User: A leucine on a helix of the bacterial conjugal transfer protein TrbM lies at the centre of the site this nanobody covers.

The target sequence is: MKNTVITAVLLCAFAAGTAHAEEKADPNDPCVMVLCLAGKLDGSSPVECDPMYKSFMSIRKKNKHGFLPNHTADARKKKLNECPAADAGTVNKIISSFGRLKSF

The starting nanobody is: QVQLVESGGGLVQAGASLRLSCAASGSFADARNAIAGWYRQAPGKQRELVAAIFSISSGTNYADSVKGRFTISRDRAKNMVYLQMNSLKPEDTAVYYCNFFAFKKGRLTDSWGQGTQVTVSS

Backbone model:
């Protein structure tokens, strides 16, 4: 029963620590990638998202005959769908606009 | 940063409804590049996504186990996120956490509330 009181105190300290969890953005994080690309569709392209745009564009499929736009779009869609919170509508809009591009 | 306060949990009978509320405040609370969500954790289990809503598109995503029963919504004017939970089952018993995942000015914030208990008795 003492663990109830100790647990509550430790959980409060734990919770205070979790409120402090700001981290440097990982350009390969699929959720950050979706956030930046959705912003770009909405007309907002802050320079802080440039690494995420570059990471998305680095996903490419090709064969001996060159760049494969449709396979590239499928690979990019698979990457964005790794974000558990991303809805199909948002991902589909991003891929429809950017999924087949070689560059911005 | 973002502070999140959940409310609306409680003990209810199977078949009942509850509405969870999450009040967001702080410097990222109005971020356009944000995903607001509800996660839950039952004893002995890992935290799982219940529902998420995208600020820009208002697109929503739901766990299969809650589709058709739960609805996430957001009031951006009030910085509120809601989870309407209908047709509750004992399996929905868990601590429910509000989550706000936002990207602003090159900084990512992944903020969590302290949780609100939902208990569904048979």
């Amino acid at each position: 029963m003492k663990n109830t009181v100790i647990t509550a105190v430790l959980l409060c300290a734990f919770a205070a620590g979790t409120a402090h969890a700001e981290e440097k953005a990982d350009p390969n994080d699929p959720c950050v990638m979706v956030l930046c690309l959705a912003g770009k569709l909405d007309g907002s392209s802050p320079v802080e998202c440039d690494p995420m745009y570059k990471s998305f564009m680095s996903i490419r499929k090709k064969n001996k005959h060159g760049f494969l736009p449709n396979h590239t779009a499928d690979a990019r869609k698979k990457k964005l769908n790794e974000c558990p919170a991303a809805d199909a509508g948002t991902v589909n809009k991003i891929i429809s606009s950017f999924g087949r591009l070689k560059s911005f | 940063q973002v502070q999140l306060v959940e409310s609306g949990g409680g003990l209810v009978q199977a078949g009942a409804s509850l509405r969870l509320s999450c009040a967001a405040s702080g410097s990222f609370a109005d971020a356009r590049n944000a995903i607001a969500g509800w996660y839950r954790q039952a004893p002995g289990k890992q935290r799982e996504l219940v529902a998420a809503i995208f600020s820009i598109s208002s697109g929503t995503n739901y766990a299969d186990s809650v589709k058709g029963r739960f609805t996430i919504s957001r009031d951006r004017a009030k910085n509120m996120v809601y989870l309407q939970m209908n047709s509750l089952k004992p399996e929905d018993t868990a601590v429910y956490y509000c989550n706000f995942f936002a990207f602003k000015k090159g900084r990512l914030t992944d903020s969590w509330g302290q949780g609100t208990q939902v208990t569904v008795s048979s």

How do they meet?

Advisor: That residue, target Leu35, is surrounded by binder Asn33 and Ile35 from CDR1 and Phe101 and Phe103 from CDR3. CDR2 lies along the target stretch from Pro84 to Thr90. Numbering is sequential along each chain, with no antibody scheme. Every structure and outcome here is computed by a prediction model, and none is measured in a lab.

User: What does Phe54Leu do in CDR2?

Advisor: The modelled interface improves greatly, and this design becomes the incumbent. Phenylalanine rests against target Val34, Ala86 and Thr90, whereas leucine keeps only Thr90. Elsewhere, binder Leu108 gains a backbone hydrogen bond with target Glu23. The smaller side chain may let the nanobody settle better as a whole.

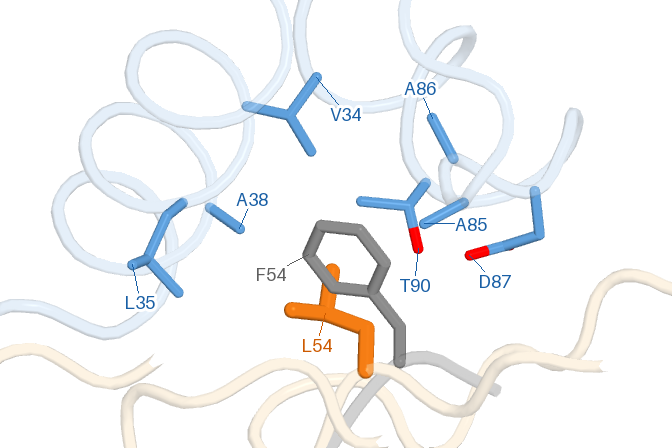
Phe54Leu near target Val34, Ala86 and Thr90, with the old side chain gray, the new one orange and target residues blue. Only one of the repeated predictions is pictured each time, with dashes for its possible hydrogen bonds; the text counts only contacts that most of the models share.

User: And Asp110Leu in CDR3?

Advisor: It is expected to hurt, so Asp110 stays. Aspartate only grazes target Ala21, and leucine forms a backbone hydrogen bond with it. However, binder Asn61 loses its bond to target Ala86, and binder Phe101 leaves target Val32, losses that may outweigh the gain.

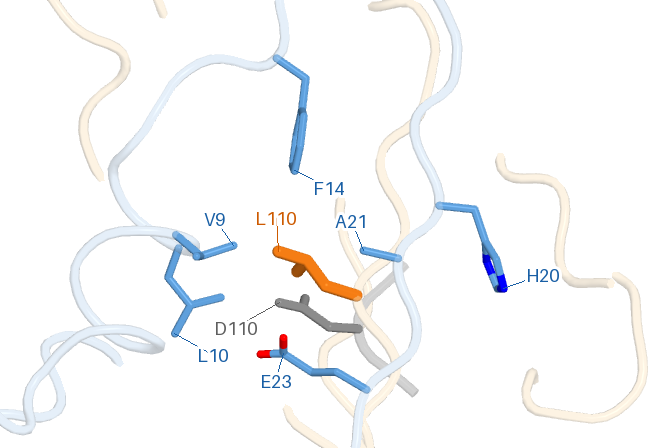
Asp110Leu beside target His20, Ala21 and Glu23.

User: What about Leu54Val + Phe101Val?

Advisor: The prediction is essentially unchanged, and the incumbent stands. Val54 only brushes target Thr90 and its surroundings, while Val101 trades the ring's packing against target Cys31, Val32 and Leu35 for light touches. The nanobody shifts and its Thr109 meets target Glu22, which may compensate.

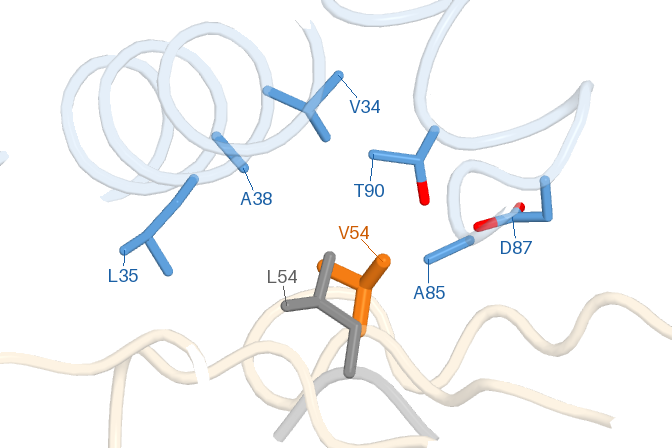
Leu54Val among target Ala38, Ala85, Asp87 and Thr90.

User: How does Gly59Asp + Phe103Leu fare?

Advisor: The modelled interface deteriorates, and neither swap is kept. In CDR2, Gly59 hardly touches target Asp87. Aspartate adds a hydrogen bond to target Thr90 and a salt bridge to Lys93, but puts its negative charge beside Asp87. Leu103 loses the ring's packing against target Glu48 and Cys49, and the hydrogen bonds from binder Ser57 and Leu108 disappear. Repulsion is plausible, though this trial cannot separate the swaps.

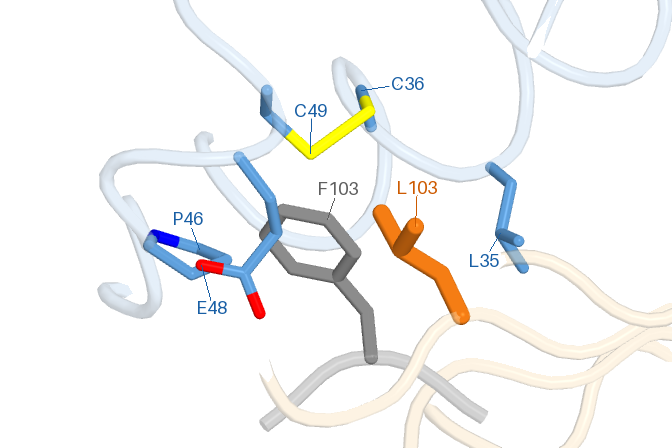
Phe103Leu near target Leu35, Cys36, Glu48 and Cys49.

User: What happens with Leu108Trp in CDR3?

Advisor: This swap is expected to hurt and is dropped. Tryptophan keeps leucine's contacts with target Ala25 and Val32 and reaches Leu35, but the backbone bond to Glu23 goes. The pose moves, and binder Phe101 leaves target Cys31, suggesting that the bulky ring fits only by displacing the loop.

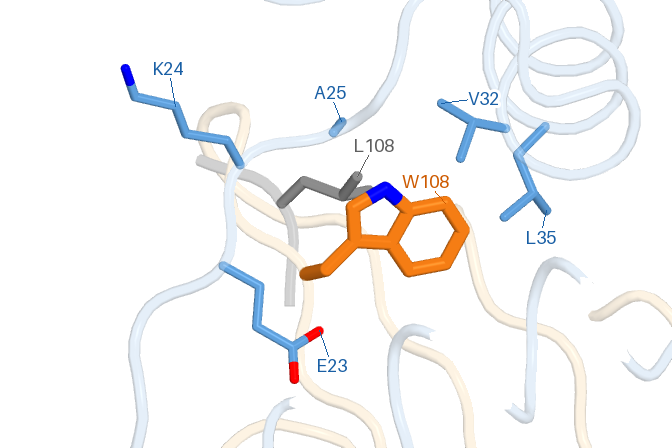
Leu108Trp beside target Glu23, Ala25, Val32 and Leu35.

User: And Asn61Asp in CDR2?

Advisor: The modelled interface deteriorates sharply, so Asn61 remains. Asparagine hydrogen-bonds to the backbone of target Pro84 and Ala86 and lies against Asp87. The variant cannot be placed reliably, so its contacts are unknown. Aspartate probably suffers because it cannot donate hydrogen bonds and brings a like charge toward Asp87.

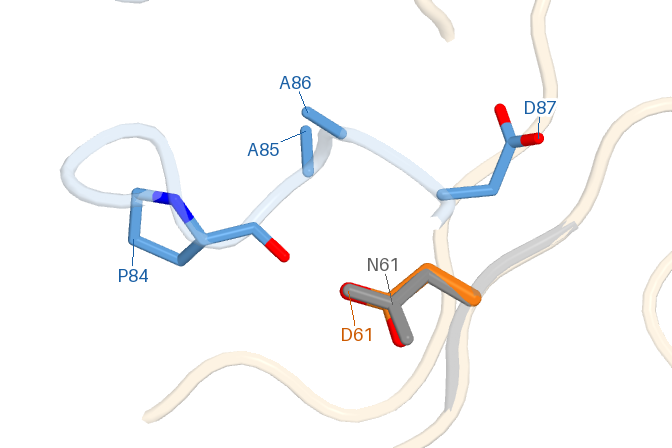
Asn61Asp, laid onto the earlier design's pose, near target Pro84, Ala86 and Asp87.

User: What does Phe103Leu do alone?

Advisor: It makes no appreciable difference to the prediction, and Phe103 stays. Packing against target Glu48 and Cys49 gives way to glancing contacts across the same area. This points to Gly59Asp as the likelier cause of the earlier pair's decline.

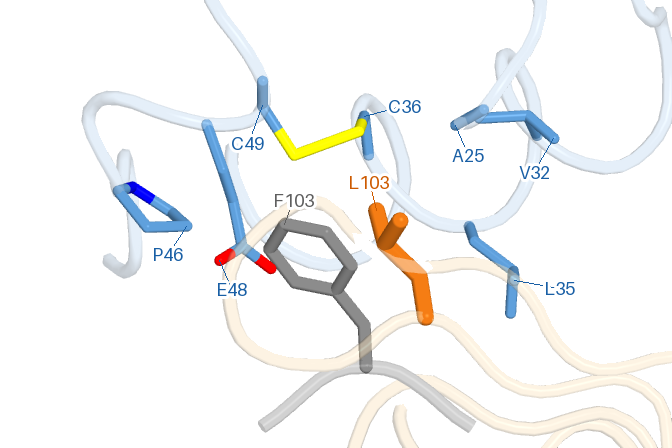
Phe103Leu among target Val32, Leu35, Cys36, Glu48 and Cys49.

User: How about Ser111Phe in CDR3?

Advisor: It is expected to hurt, and the incumbent holds. Neither side chain contacts the target consistently, so there is no direct explanation. Elsewhere, binder Phe103 gains target Leu35, while binder Phe101 loses target Cys31 and binder Leu108 loses its bond to target Glu23.

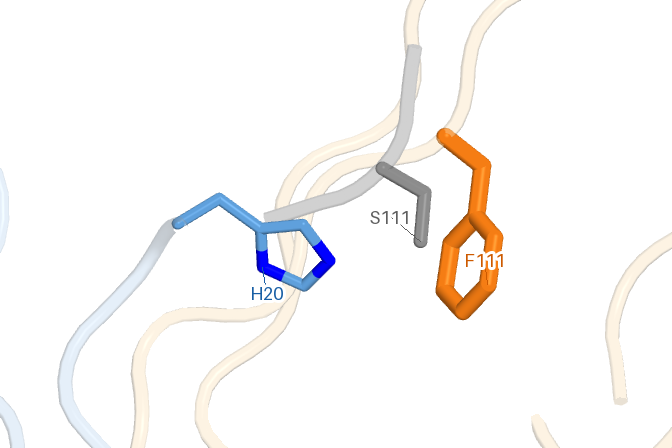
Ser111Phe shown with target His20.

User: What comes of Asn33Tyr in CDR1?

Advisor: The modelled interface improves by a wide margin, giving a new incumbent. Asparagine packs only against target Leu35. Tyrosine also reaches Cys36, Pro46 and Cys49 and hydrogen-bonds to Ser44, so its ring seems to cover a nonpolar patch that asparagine leaves open. Binder Phe28, Ile35 and Gly106 gain contacts with target Glu22, Cys31 and Ala25 respectively, though binder Ile56 leaves target Asp42.

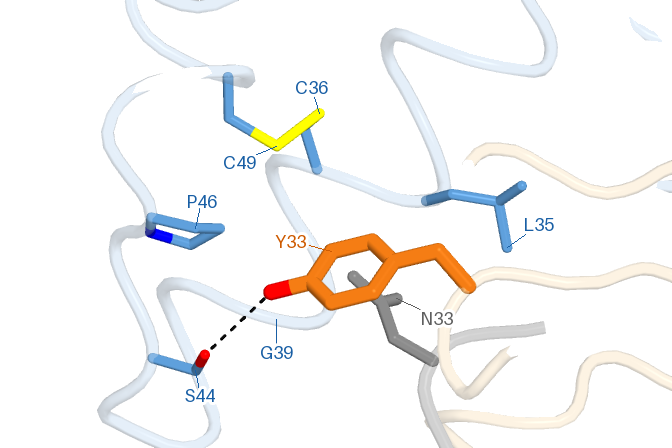
Asn33Tyr among target Leu35, Cys36, Ser44, Pro46 and Cys49.

User: And Gly59Leu?

Advisor: That is expected to hurt badly, so glycine stays. Where glycine skims target Asp87 and Thr90, leucine presses against both and Gly89. Binder Tyr33, Leu49 and Ser57 each lose some packing. A large nonpolar group probably suits this polar edge poorly.

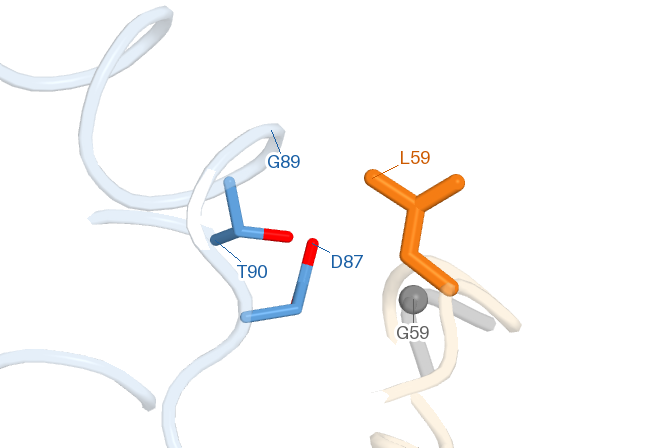
Gly59Leu beside target Asp87, Gly89 and Thr90.

User: What about Ser57Leu in the same loop?

Advisor: The modelled interface holds level, and the swap is not carried forward. Serine's hydrogen bond and packing with target Thr90 are exchanged for leucine's contacts with target Ala38 and Asp42, while binder Leu108 leaves target Val32. The serine's bond appears replaceable.

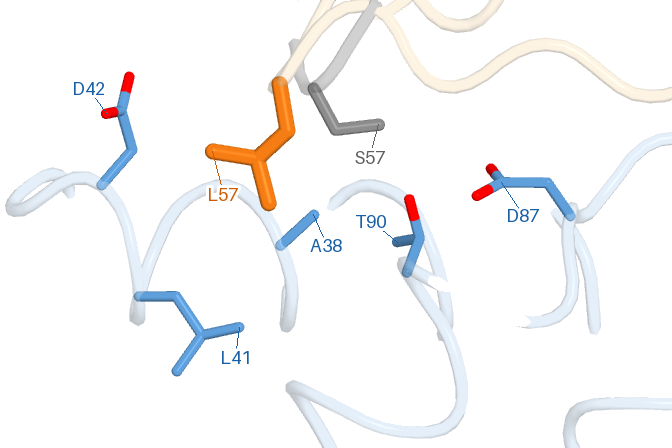
Ser57Leu near target Ala38, Asp42 and Thr90.

User: How does Phe101Ile turn out?

Advisor: The modelled interface deteriorates severely, and Phe101 is retained. Isoleucine meets the same target residues, Cys31, Val32 and Leu35, but the nanobody repositions. Its Leu49, Ile56 and Phe103 gain contacts, while Phe28, Tyr33 and Ile35 in CDR1 lose some. That rearrangement may be the cost. Losing the ring is not a full explanation, since valine is tolerated here alongside Leu54Val in an earlier design.

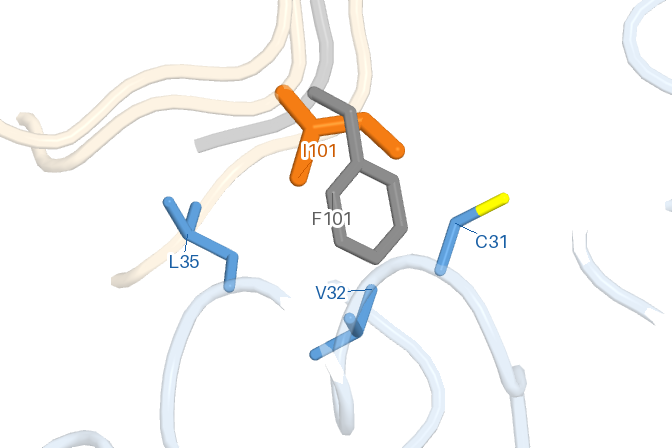
Phe101Ile, with the old binder laid onto the new pose, against target Cys31, Val32 and Leu35.

User: What does Tyr33Phe do?

Advisor: Little changes in the prediction, so Tyr33 stays. Phenylalanine covers the same patch without the hydrogen bond to target Ser44, and binder Asn61 loses its bond to target Ala86. The ring, more than the hydroxyl, seems to provide the benefit.

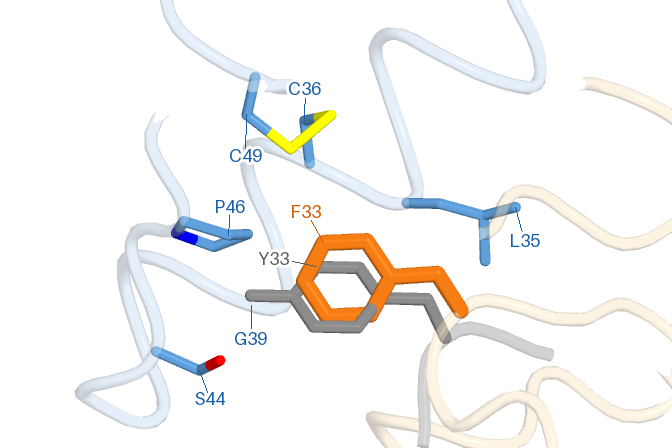
Tyr33Phe among target Leu35, Gly39, Ser44 and Pro46.

User: And Gly59Asn?

Advisor: Asparagine is expected to hurt and is set aside. It replaces glycine's faint contacts with hydrogen bonds to target Asp87 and Thr90, while binder Ser57 loses its hold on Thr90. Since that hold appears replaceable, the contacts do not fully explain the decline.

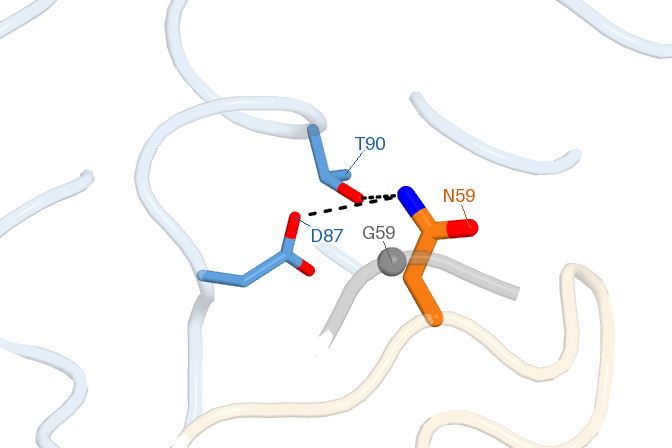
Gly59Asn beside target Asp87 and Thr90.

User: What happens with Ile35Arg in CDR1?

Advisor: The modelled interface deteriorates greatly, leaving the incumbent in place. Binder Ile35 nestles among target Cys31, Leu35 and Ala85, and with arginine no dependable pose emerges. Burying a charge in this nonpolar hollow is the likely problem.

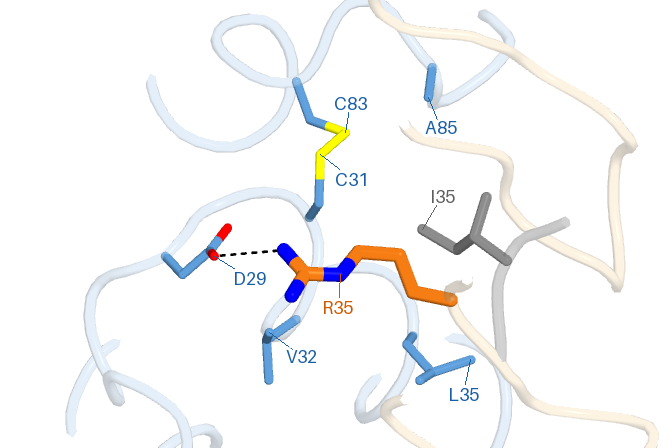
Ile35Arg near target Cys31, Leu35, Cys83 and Ala85.

User: How about Ile35Phe + Gly59Thr?

Advisor: Together they are expected to help, and both enter the incumbent. Phe35 keeps isoleucine's contacts and adds target Val34, Cys83 and Ala86, apparently filling the hollow more completely. Thr59 hydrogen-bonds to target Asp87 and Thr90, which glycine only skims, as binder Ser57 lets go of Thr90. Binder Leu49 gains target Ala85, and binder Ile56 regains target Asp42. Neither swap is tested alone, so neither can take the credit.

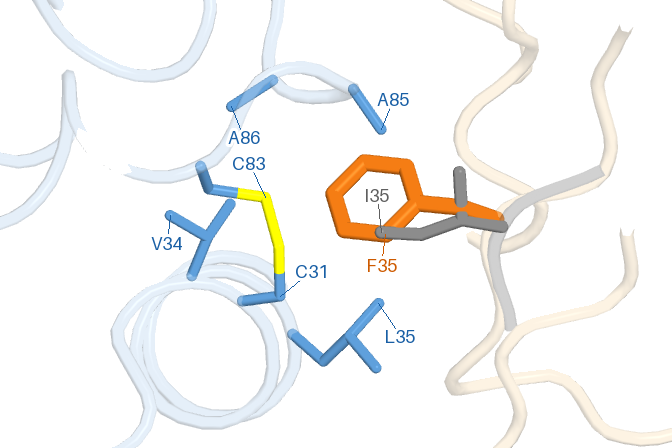
Ile35Phe among target Cys31, Val34, Leu35, Cys83, Ala85 and Ala86.

User: What does Phe101Trp + Arg107Lys do in CDR3?

Advisor: The modelled interface deteriorates, and both are discarded. Tryptophan keeps phenylalanine's contacts and adds target Asp29, while lysine, like arginine, only brushes target Glu22 and Glu23. Binder Arg32 gains a hydrogen bond to target Ser44, and binder Leu49 loses target Ala85. These contacts do not reveal which swap is responsible.

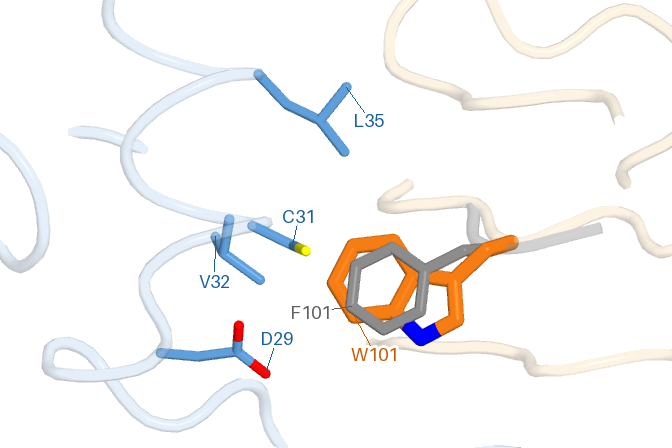
Phe101Trp against target Asp29, Cys31, Val32 and Leu35.

User: And Phe103Leu on this incumbent?

Advisor: The predicted effect is again neutral, and Phe103 stays. The ring now lies against target Ala25, Val32, Cys36, Glu48, Cys49 and Met52, whereas leucine touches that area only lightly. Extensive contact evidently need not make a side chain essential.

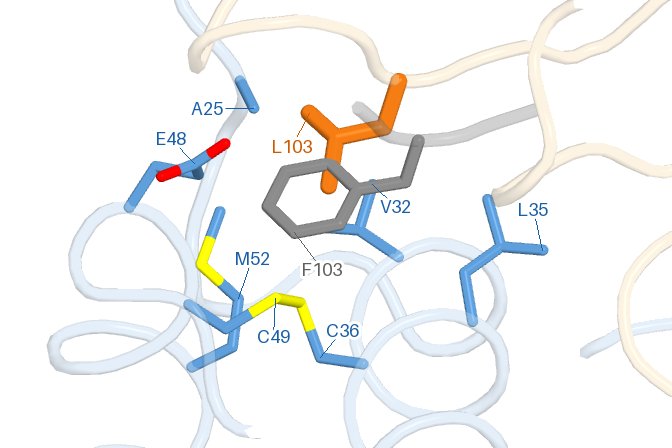
Phe103Leu among target Ala25, Val32, Cys36, Cys49 and Met52.

User: Which design is best overall?

Advisor: It carries Asn33Tyr + Ile35Phe + Phe54Leu + Gly59Thr, and its modelled interface is confidently placed and greatly improved over the start.

Its sequence is: QVQLVESGGGLVQAGASLRLSCAASGSFADARYAFAGWYRQAPGKQRELVAAILSISSTTNYADSVKGRFTISRDRAKNMVYLQMNSLKPEDTAVYYCNFFAFKKGRLTDSWGQGTQVTVSS

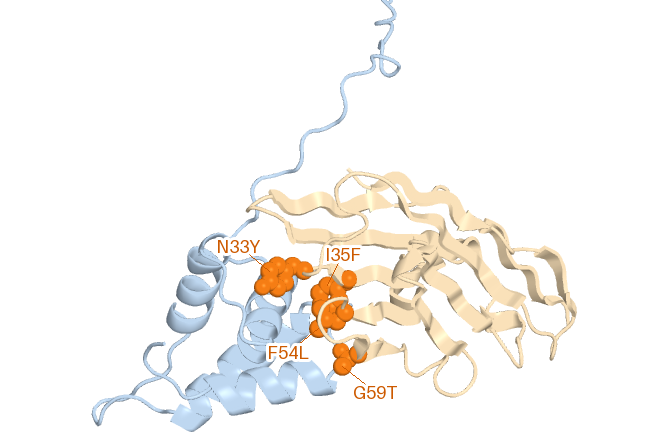
The whole final complex, with the target pale blue, the binder pale orange and side chains that differ from the start as orange spheres.

User: What does this target want from a binder?

Advisor: The predictions favor nonpolar cover around target Leu35, bordered by hydrogen bonds. On the binder, that means an aromatic ring at 33, a hydrophobic residue at 35, and leucine over phenylalanine at 54. Phenylalanine is the safest choice at 101, while 103 accepts phenylalanine or leucine. At the border, they favor keeping Asn61 against the backbone of target Pro84 and Ala86, and Leu108 with its backbone bond to target Glu23. Threonine at 59 is supported only in company with Phe35.

They disfavor arginine at 35, acidic side chains near target Asp87, leucine or asparagine at 59, and isoleucine at 101. The bulkier nonpolar swaps tried at 108, 110 and 111 are also expected to hurt, so a new contact is best weighed against what it disturbs elsewhere.